The target was a barstar (barnase inhibitor) domain-containing protein from Hymenobacter.

Target sequence: MALDVYWKNYQTASKLGSIEIDTPLENLLYDFGQQVGFPVDPYGSTRLYPTQWERLIVMADSSGFPTQQLRHIQAAIPADQPQGILILEGD

Starting antibody Fv, with the heavy chain (HC) and light chain (LC) each numbered sequentially: VH: EVQLQESGPSLVKPSQTLSLTCSVTGDSVTNDFWSWIRKFPGNKLEYMGYIGYDGGTGYHPSLKSRISITRDTSKNQHYLQLSSVTTEDTATYYCANLYLGYWGEGTLVTVSA VL: DIVLTQSPATLSVTPGDSVSLSCRASQSVDEFLHWYQQKSHESPRLLIKYATRLHSGIPSRFSGSGSGTDFTLSINSVETEDFGMYFCQQDRVGPYTFGGGTKLEIK

Predicted structure:
């Protein structure tokens, strides 16, 4: 089971990466959803701003969740492009 | 459940500005990209543009000189304005959230003298 | 602009038949190809997103395949409710575009 992460802005779309869905990820996303005020369903579709992805990384780091893949996905976001969103698609 | 509803005049004269409203319930217009699409006679669909979560917009290049998409976050509405219309702008106009797969019912706008 | 060419323009079938609808892009759109159904007097309904992902609430007889430039929407055992128009749509590169549609009709 994988959570696929896509990027979309006005000009382009791309796949940023994927994260294996396991119990630690489910717990992280549940806690994150409580913090940001909307549920983040690892088996559904969720839309996040780049700043919310940054918050997710901070929360993961604070809770001891490995951040390498989250940071890899963040690094794939076009840093010099018009605004966009991340789209999380679960299986 | 997200619902979208278009409203506005069904008849517009050439050279006038077409103005339509999209009313959104079940989600906030500040949470996503919200689009306008039109369907011409003959079933051709054209993506017109969108307004994003931060109020930024993107428009089809062929419409850029005469289109404006705006929003009112307190009313949870977004708006389409298309200036200098001609009979070639006759179409059914839809507002949509393409990522969630929700479309309004559509509203037919006829441009006629 | 990326042109999406759908074929056939019309497909006449009997309920219970299995069918495939084609969408070809003029340049690669990777997996950023989505399928919609539109019945008479209704709004478009999202069926498949990202070429292969079944949208929530869509019957499993619908499936999508392909990537890059060649895409297929398949309906296994067509039901009477499936007749109508089918459109592909790409959002890989702006401006976003739709295909010309395939009409699925009863034989």

All structures and outcomes here were computed predictions, judged at the binding interface rather than measured.

## Mutant 1

LC R92Y+G94L ranked lower than the starting design, which remained the baseline. In CDR-L3, R92 had hydrogen-bonded to the backbone of target A13, and G94 to that of target Q11. The replacements lost those bonds and only grazed the target. Backbone pairing depends on loop shape, which either bulky newcomer could have disturbed.

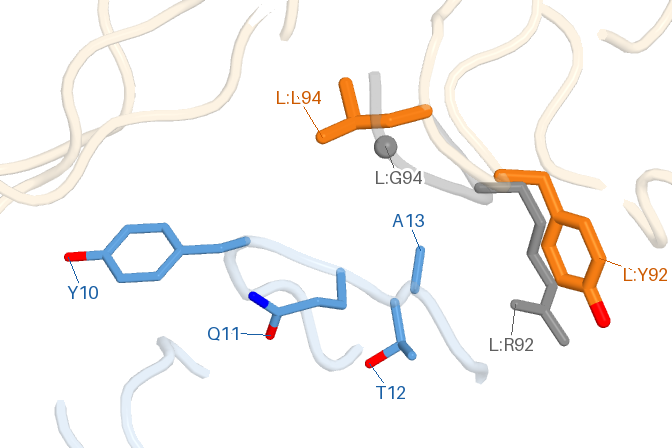
LC R92Y+G94L near target Y10, Q11, T12 and A13, with old side chains gray, new ones orange and target residues blue. Here and below, any dashes link polar atoms that lie close in one sampled model; the discussion ignores those that don't recur across predictions.

## Mutant 2

LC F32Y ranked far lower. The CDR-L1 phenylalanine had rested against target Y6, A13 and S14, but the mutant could not be placed reliably on the target. Tyrosine adds only a hydroxyl, so this spot may lack the room or a polar partner for one.

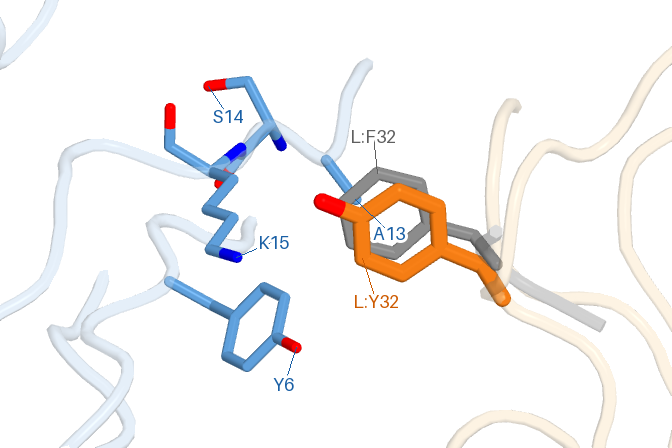
LC F32Y with target Y6, A13, S14 and K15.

## Mutant 3

With HC L100F+LC R92K, the modelled interface improved, and this became the baseline. In CDR-H3, F100 kept leucine's contact with target R47 and also reached S45, while HC N31 gained a backbone hydrogen bond to R47. LC K92 preserved the bonds to target A13. An aromatic face suits arginine's flat, charged end, though neither edit was tested alone.

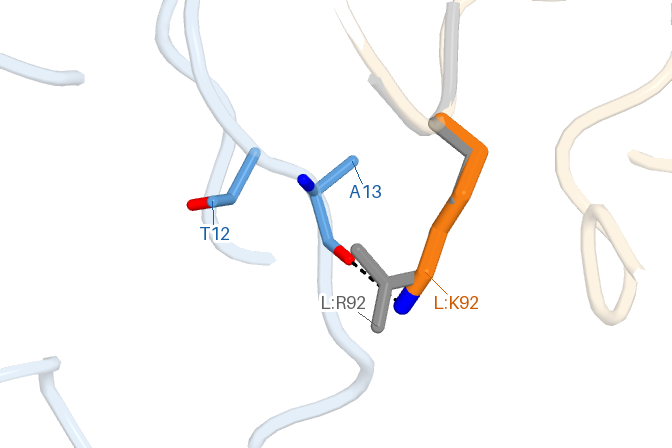
LC R92K beside target T12 and A13.

## Mutant 4

HC F100Y+LC Y50L ranked about level and was not kept. HC Y100 hydrogen-bonded to target R47 but no longer leaned on S45. In CDR-L2, L50 covered target Y6 and E89 as tyrosine had. Both positions may have been tolerant, or the effects may have cancelled.

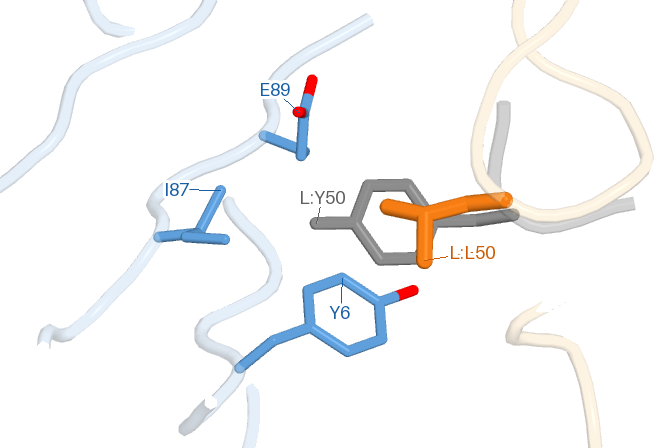
LC Y50L with target Y6, I87 and E89.

## Mutant 5

LC Y50F left the modelled interaction essentially unchanged, and the baseline stood. The ring still lay against target Y6 and E89 and now met I87. The tyrosine had made no hydrogen bond to the target in this baseline, which probably made its hydroxyl dispensable.

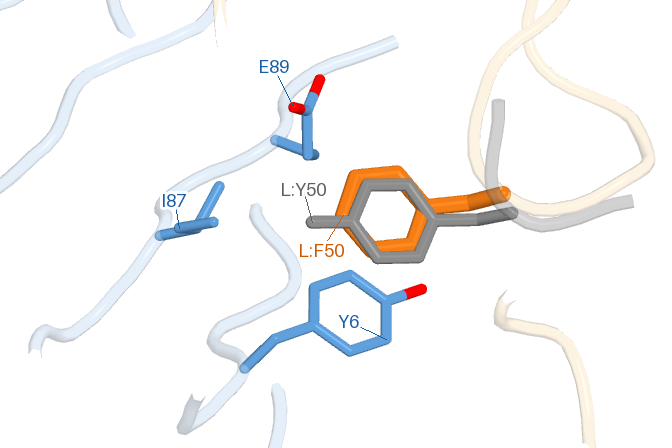
LC Y50F among target Y6, I87 and E89.

## Mutant 6

HC T30L+LC E31P ranked far lower, with no dependable model of the complex. In CDR-H1, T30 had made a backbone hydrogen bond to target Y49, while in CDR-L1, E31 had touched and hydrogen-bonded to target Y6. Proline cannot supply that side-chain bond and constrains the loop, but the HC edit may have contributed too.

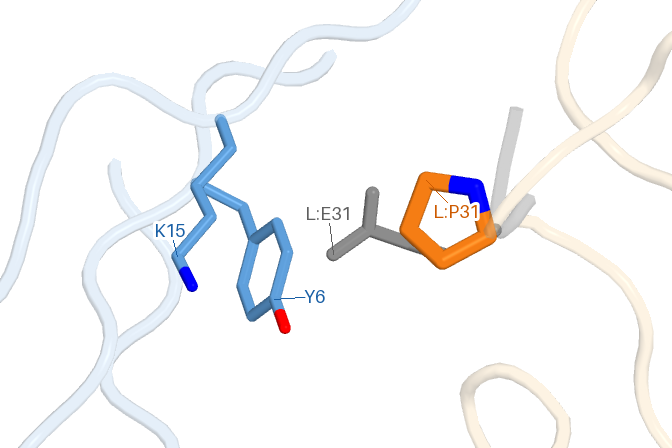
LC E31P near target Y6 and K15.

## Mutant 7

HC Y99L+LC F32V made the modelled interaction much weaker. HC Y99 had bonded to the backbone of target T46 and lain against R47, I85 and I87; leucine kept only R47 and I87. LC V32 touched target A13 but lost Y6 and S14. The smaller side chains apparently covered too little of the target's strands, though their shares of the loss could not be separated.

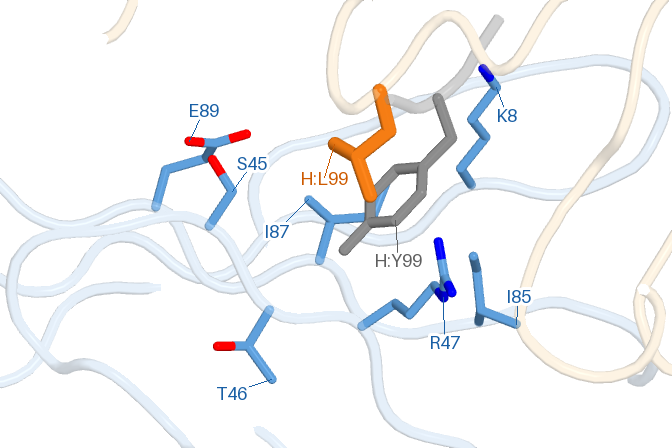
HC Y99L with target K8, T46, R47, I85 and I87.

## Mutant 8

LC E31K ranked far lower. Glutamate had hydrogen-bonded to target Y6, whereas the lysine mutant had no trustworthy placement. Lysine cannot accept a hydrogen bond as a carboxylate does, and nearby target K15 might repel it. This fitted the proline result, since both replacements removed the acid.

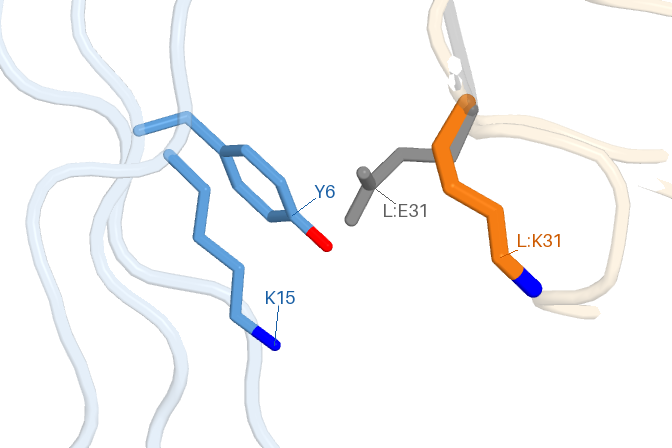
LC E31K laid onto the baseline's pose, beside target Y6 and K15.

## Mutant 9

The modelled interface deteriorated with LC R53H. This CDR-L2 arginine had formed salt bridges with target D4 and D91. Histidine still touched target E89 but managed only a hydrogen bond to D4. Being shorter and mostly uncharged, it was probably a poorer match for this acidic patch.

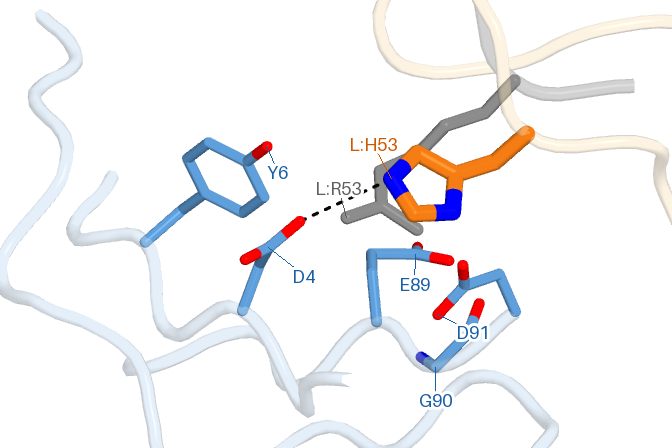
LC R53H facing target D4, E89 and D91.

## Mutant 10

LC Y96L made the modelled interaction much stronger and became the baseline. The CDR-L3 tyrosine had touched target K8 and Y10 and bonded to the backbone of N9. Leucine kept only Y10, but HC F33 and S35 now met that ring too, S35 with a hydrogen bond. The smaller side chain may have let Y10 settle between the antibody chains, so a residue's own contacts told only part of the story.

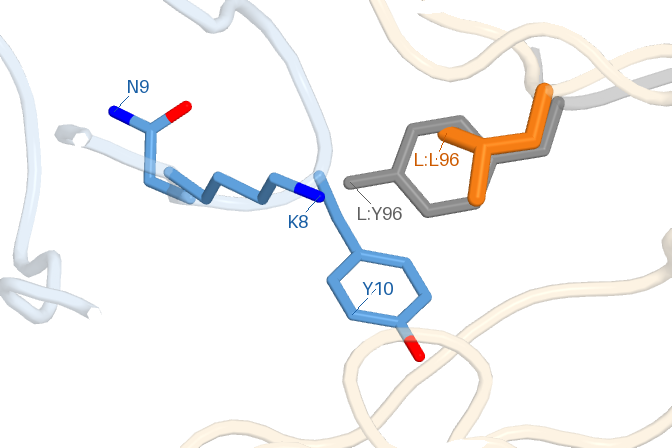
LC Y96L with target K8, N9 and Y10.

## Mutant 11

HC F33Y+LC L96Y ranked about the same and was not adopted. In CDR-H1, Y33 traded close contact with target Q83 and G84 for a bond to Q83's backbone. The restored LC Y96 bonded to the backbone of target Y10, this time instead of N9. These bonds may have offset the return of the larger ring, so leucine's advantage seemed to depend on its neighbours.

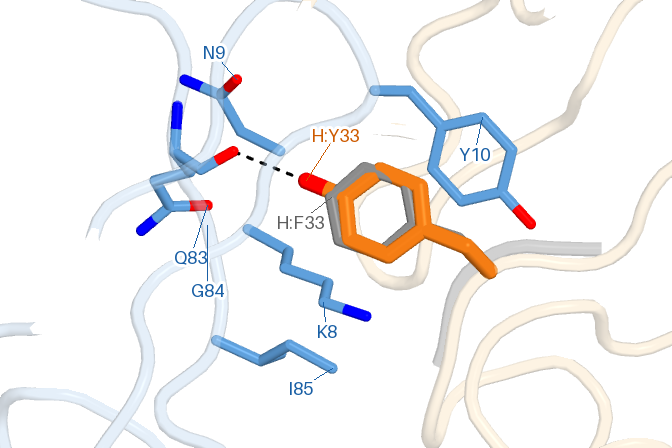
HC F33Y near target N9, Y10, Q83, G84 and I85.

## Mutant 12

LC Y50F, tried on the newer baseline, ranked lower. Y50 had by now acquired hydrogen bonds to target K8 and E89, which phenylalanine could not make. It gained target I87, but HC contacts with Y10 and Q83 also slipped. The once neutral edit probably carried a cost because the hydroxyl now had partners.

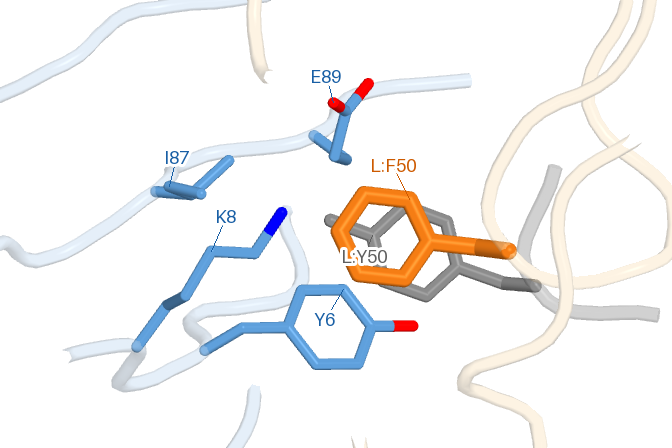
LC Y50F with target Y6, K8, I87 and E89.

## Mutant 13

HC T30W+LC K92W ranked far lower and yielded no credible bound arrangement. HC T30 had only brushed target Y49, while LC K92 had bonded to the backbone of target A13. Either tryptophan could have crowded the interface. An aromatic at LC 92 had also been part of the lower-ranking first mutant.

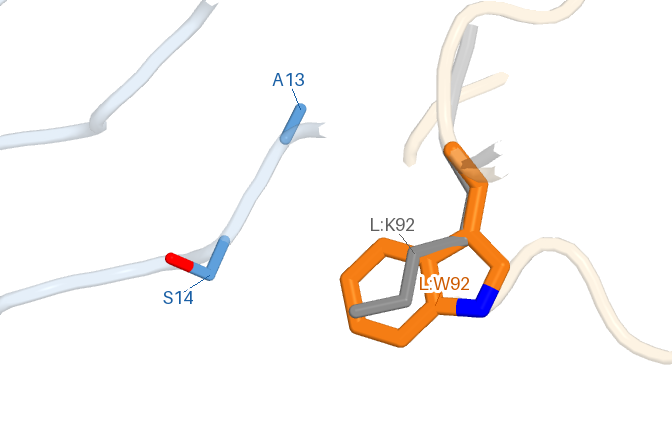
LC K92W beside target A13 and S14.

## Mutant 14

With HC Y53Q+LC Y50Q, the modelled interface held roughly steady, and the baseline stayed. In CDR-H2, Y53 had spread across target Y49, Q83, G84 and I85, which glutamine merely skimmed. LC Q50 retained only the hydrogen bond to target K8. New bonds from HC Y99 to target E89 and LC R53 to target Y6 may have compensated, but the contacts did not fully explain the tie.

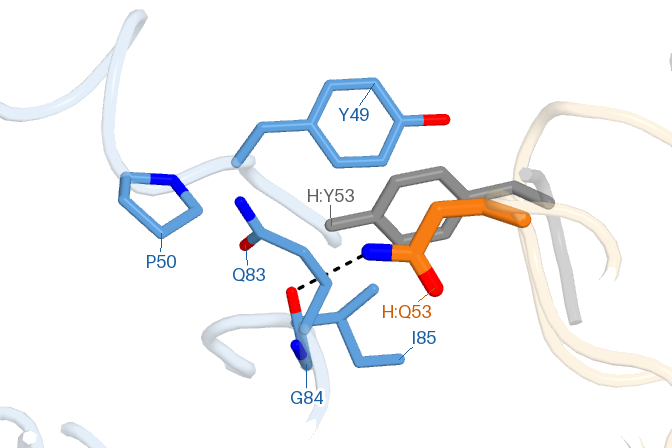
HC Y53Q with target Y49, Q83, G84 and I85.

## Mutant 15

The modelled interface deteriorated sharply with HC D54A+LC G94K. In CDR-H2, A54 still touched target Q83 but lost aspartate's hydrogen bonds. LC K94 lay against target Q11 and T12 without glycine's backbone bond to Q11. HC D27's salt bridge to target R47 also vanished, as did HC S35's hold on Y10, suggesting a wider shift that either edit could have caused.

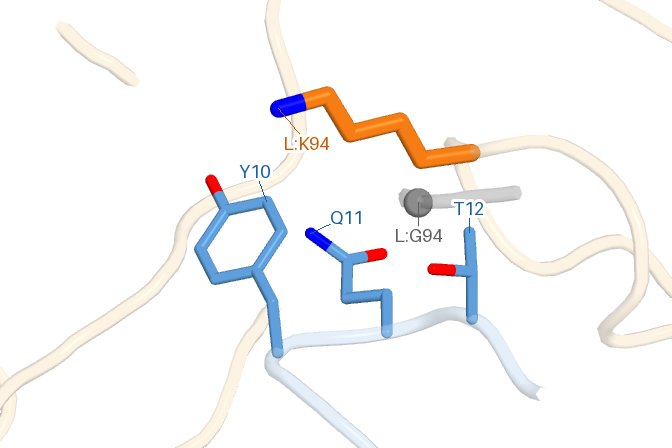
LC G94K near target Y10, Q11 and T12.

## Mutant 16

HC S35R ranked far lower. At the end of CDR-H1, serine had touched and hydrogen-bonded to target Y10. Arginine made no consistent target contact, and HC Y47 lost Y10 as well. A long, charged side chain probably did not fit the space around that ring.

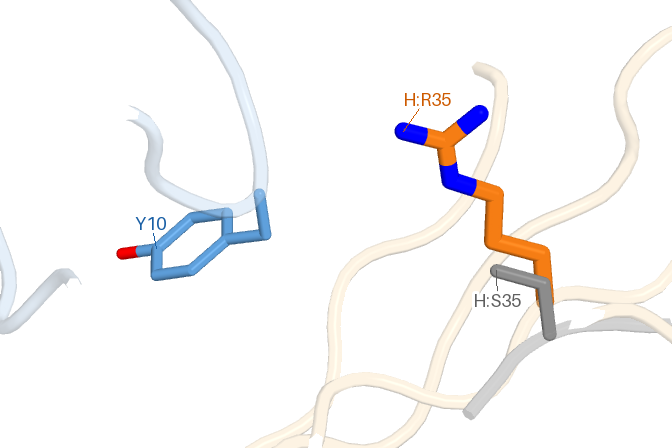
HC S35R with target Y10.

## Mutant 17

HC Y99F+LC H55E made the modelled interaction stronger and became the baseline. HC F99 gave up hydrogen bonds to the backbone of target N9 and Y10, but lay against both, along with K8, I85 and I87. LC 55, in CDR-L2, had no persistent target contact before or after. A nonpolar ring may have suited the isoleucines, or glutamate may have acted indirectly; the contacts did not settle which.

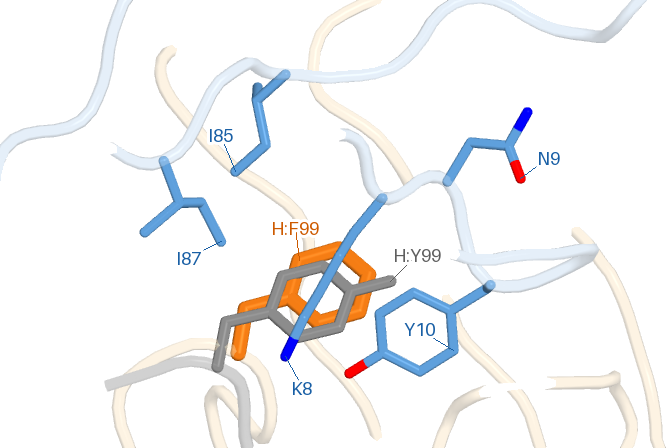
HC Y99F among target K8, N9, Y10, I85 and I87.

## What the predictions favored

The best design carried HC Y99F+L100F and LC H55E+R92K+Y96L. It ranked far higher than the start, with a confidently predicted interface.

Final sequence: VH: EVQLQESGPSLVKPSQTLSLTCSVTGDSVTNDFWSWIRKFPGNKLEYMGYIGYDGGTGYHPSLKSRISITRDTSKNQHYLQLSSVTTEDTATYYCANLFFGYWGEGTLVTVSA VL: DIVLTQSPATLSVTPGDSVSLSCRASQSVDEFLHWYQQKSHESPRLLIKYATRLESGIPSRFSGSGSGTDFTLSINSVETEDFGMYFCQQDKVGPLTFGGGTKLEIK

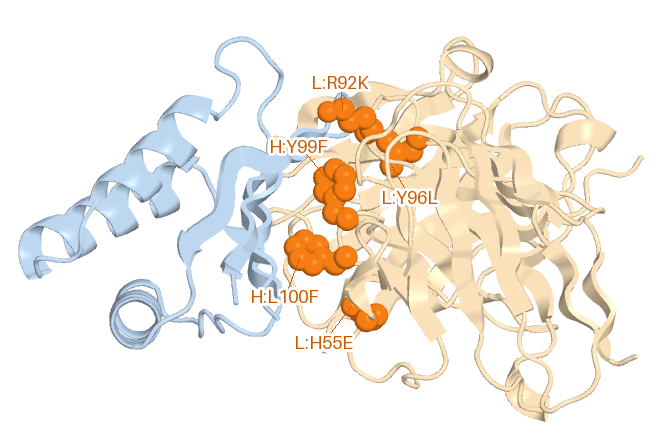
The whole final complex, with the target pale blue, the binder pale orange and side chains that differ from the start as orange spheres.

The predictions favored a snug site for target Y10, with small, polar serine at HC 35, leucine at LC 96 and aromatics at HC 33, 47 and 50. Phenylalanines at HC 99 and 100 covered target I85, I87 and R47, although both arrived in paired edits. Target Y6 appeared to want phenylalanine at LC 32 and glutamate at LC 31.

Opposite charges met elsewhere: LC R53 and K49 faced target D4 and E89, LC D91 faced K8, and HC D27 and D32 faced R47. The latest baselines also seemed to favor a hydrogen-bonding side chain at LC 50, toward target K8. Arginine or lysine at LC 92 and glycine at LC 94 preserved backbone pairing with target A13 and Q11.

The clearest edits to avoid, each tested alone, were LC F32Y, LC E31K, HC S35R and, less severely, LC R53H. Bulky replacements at HC 30, LC 92 and LC 94 also warranted caution, though they ranked lower only as members of pairs.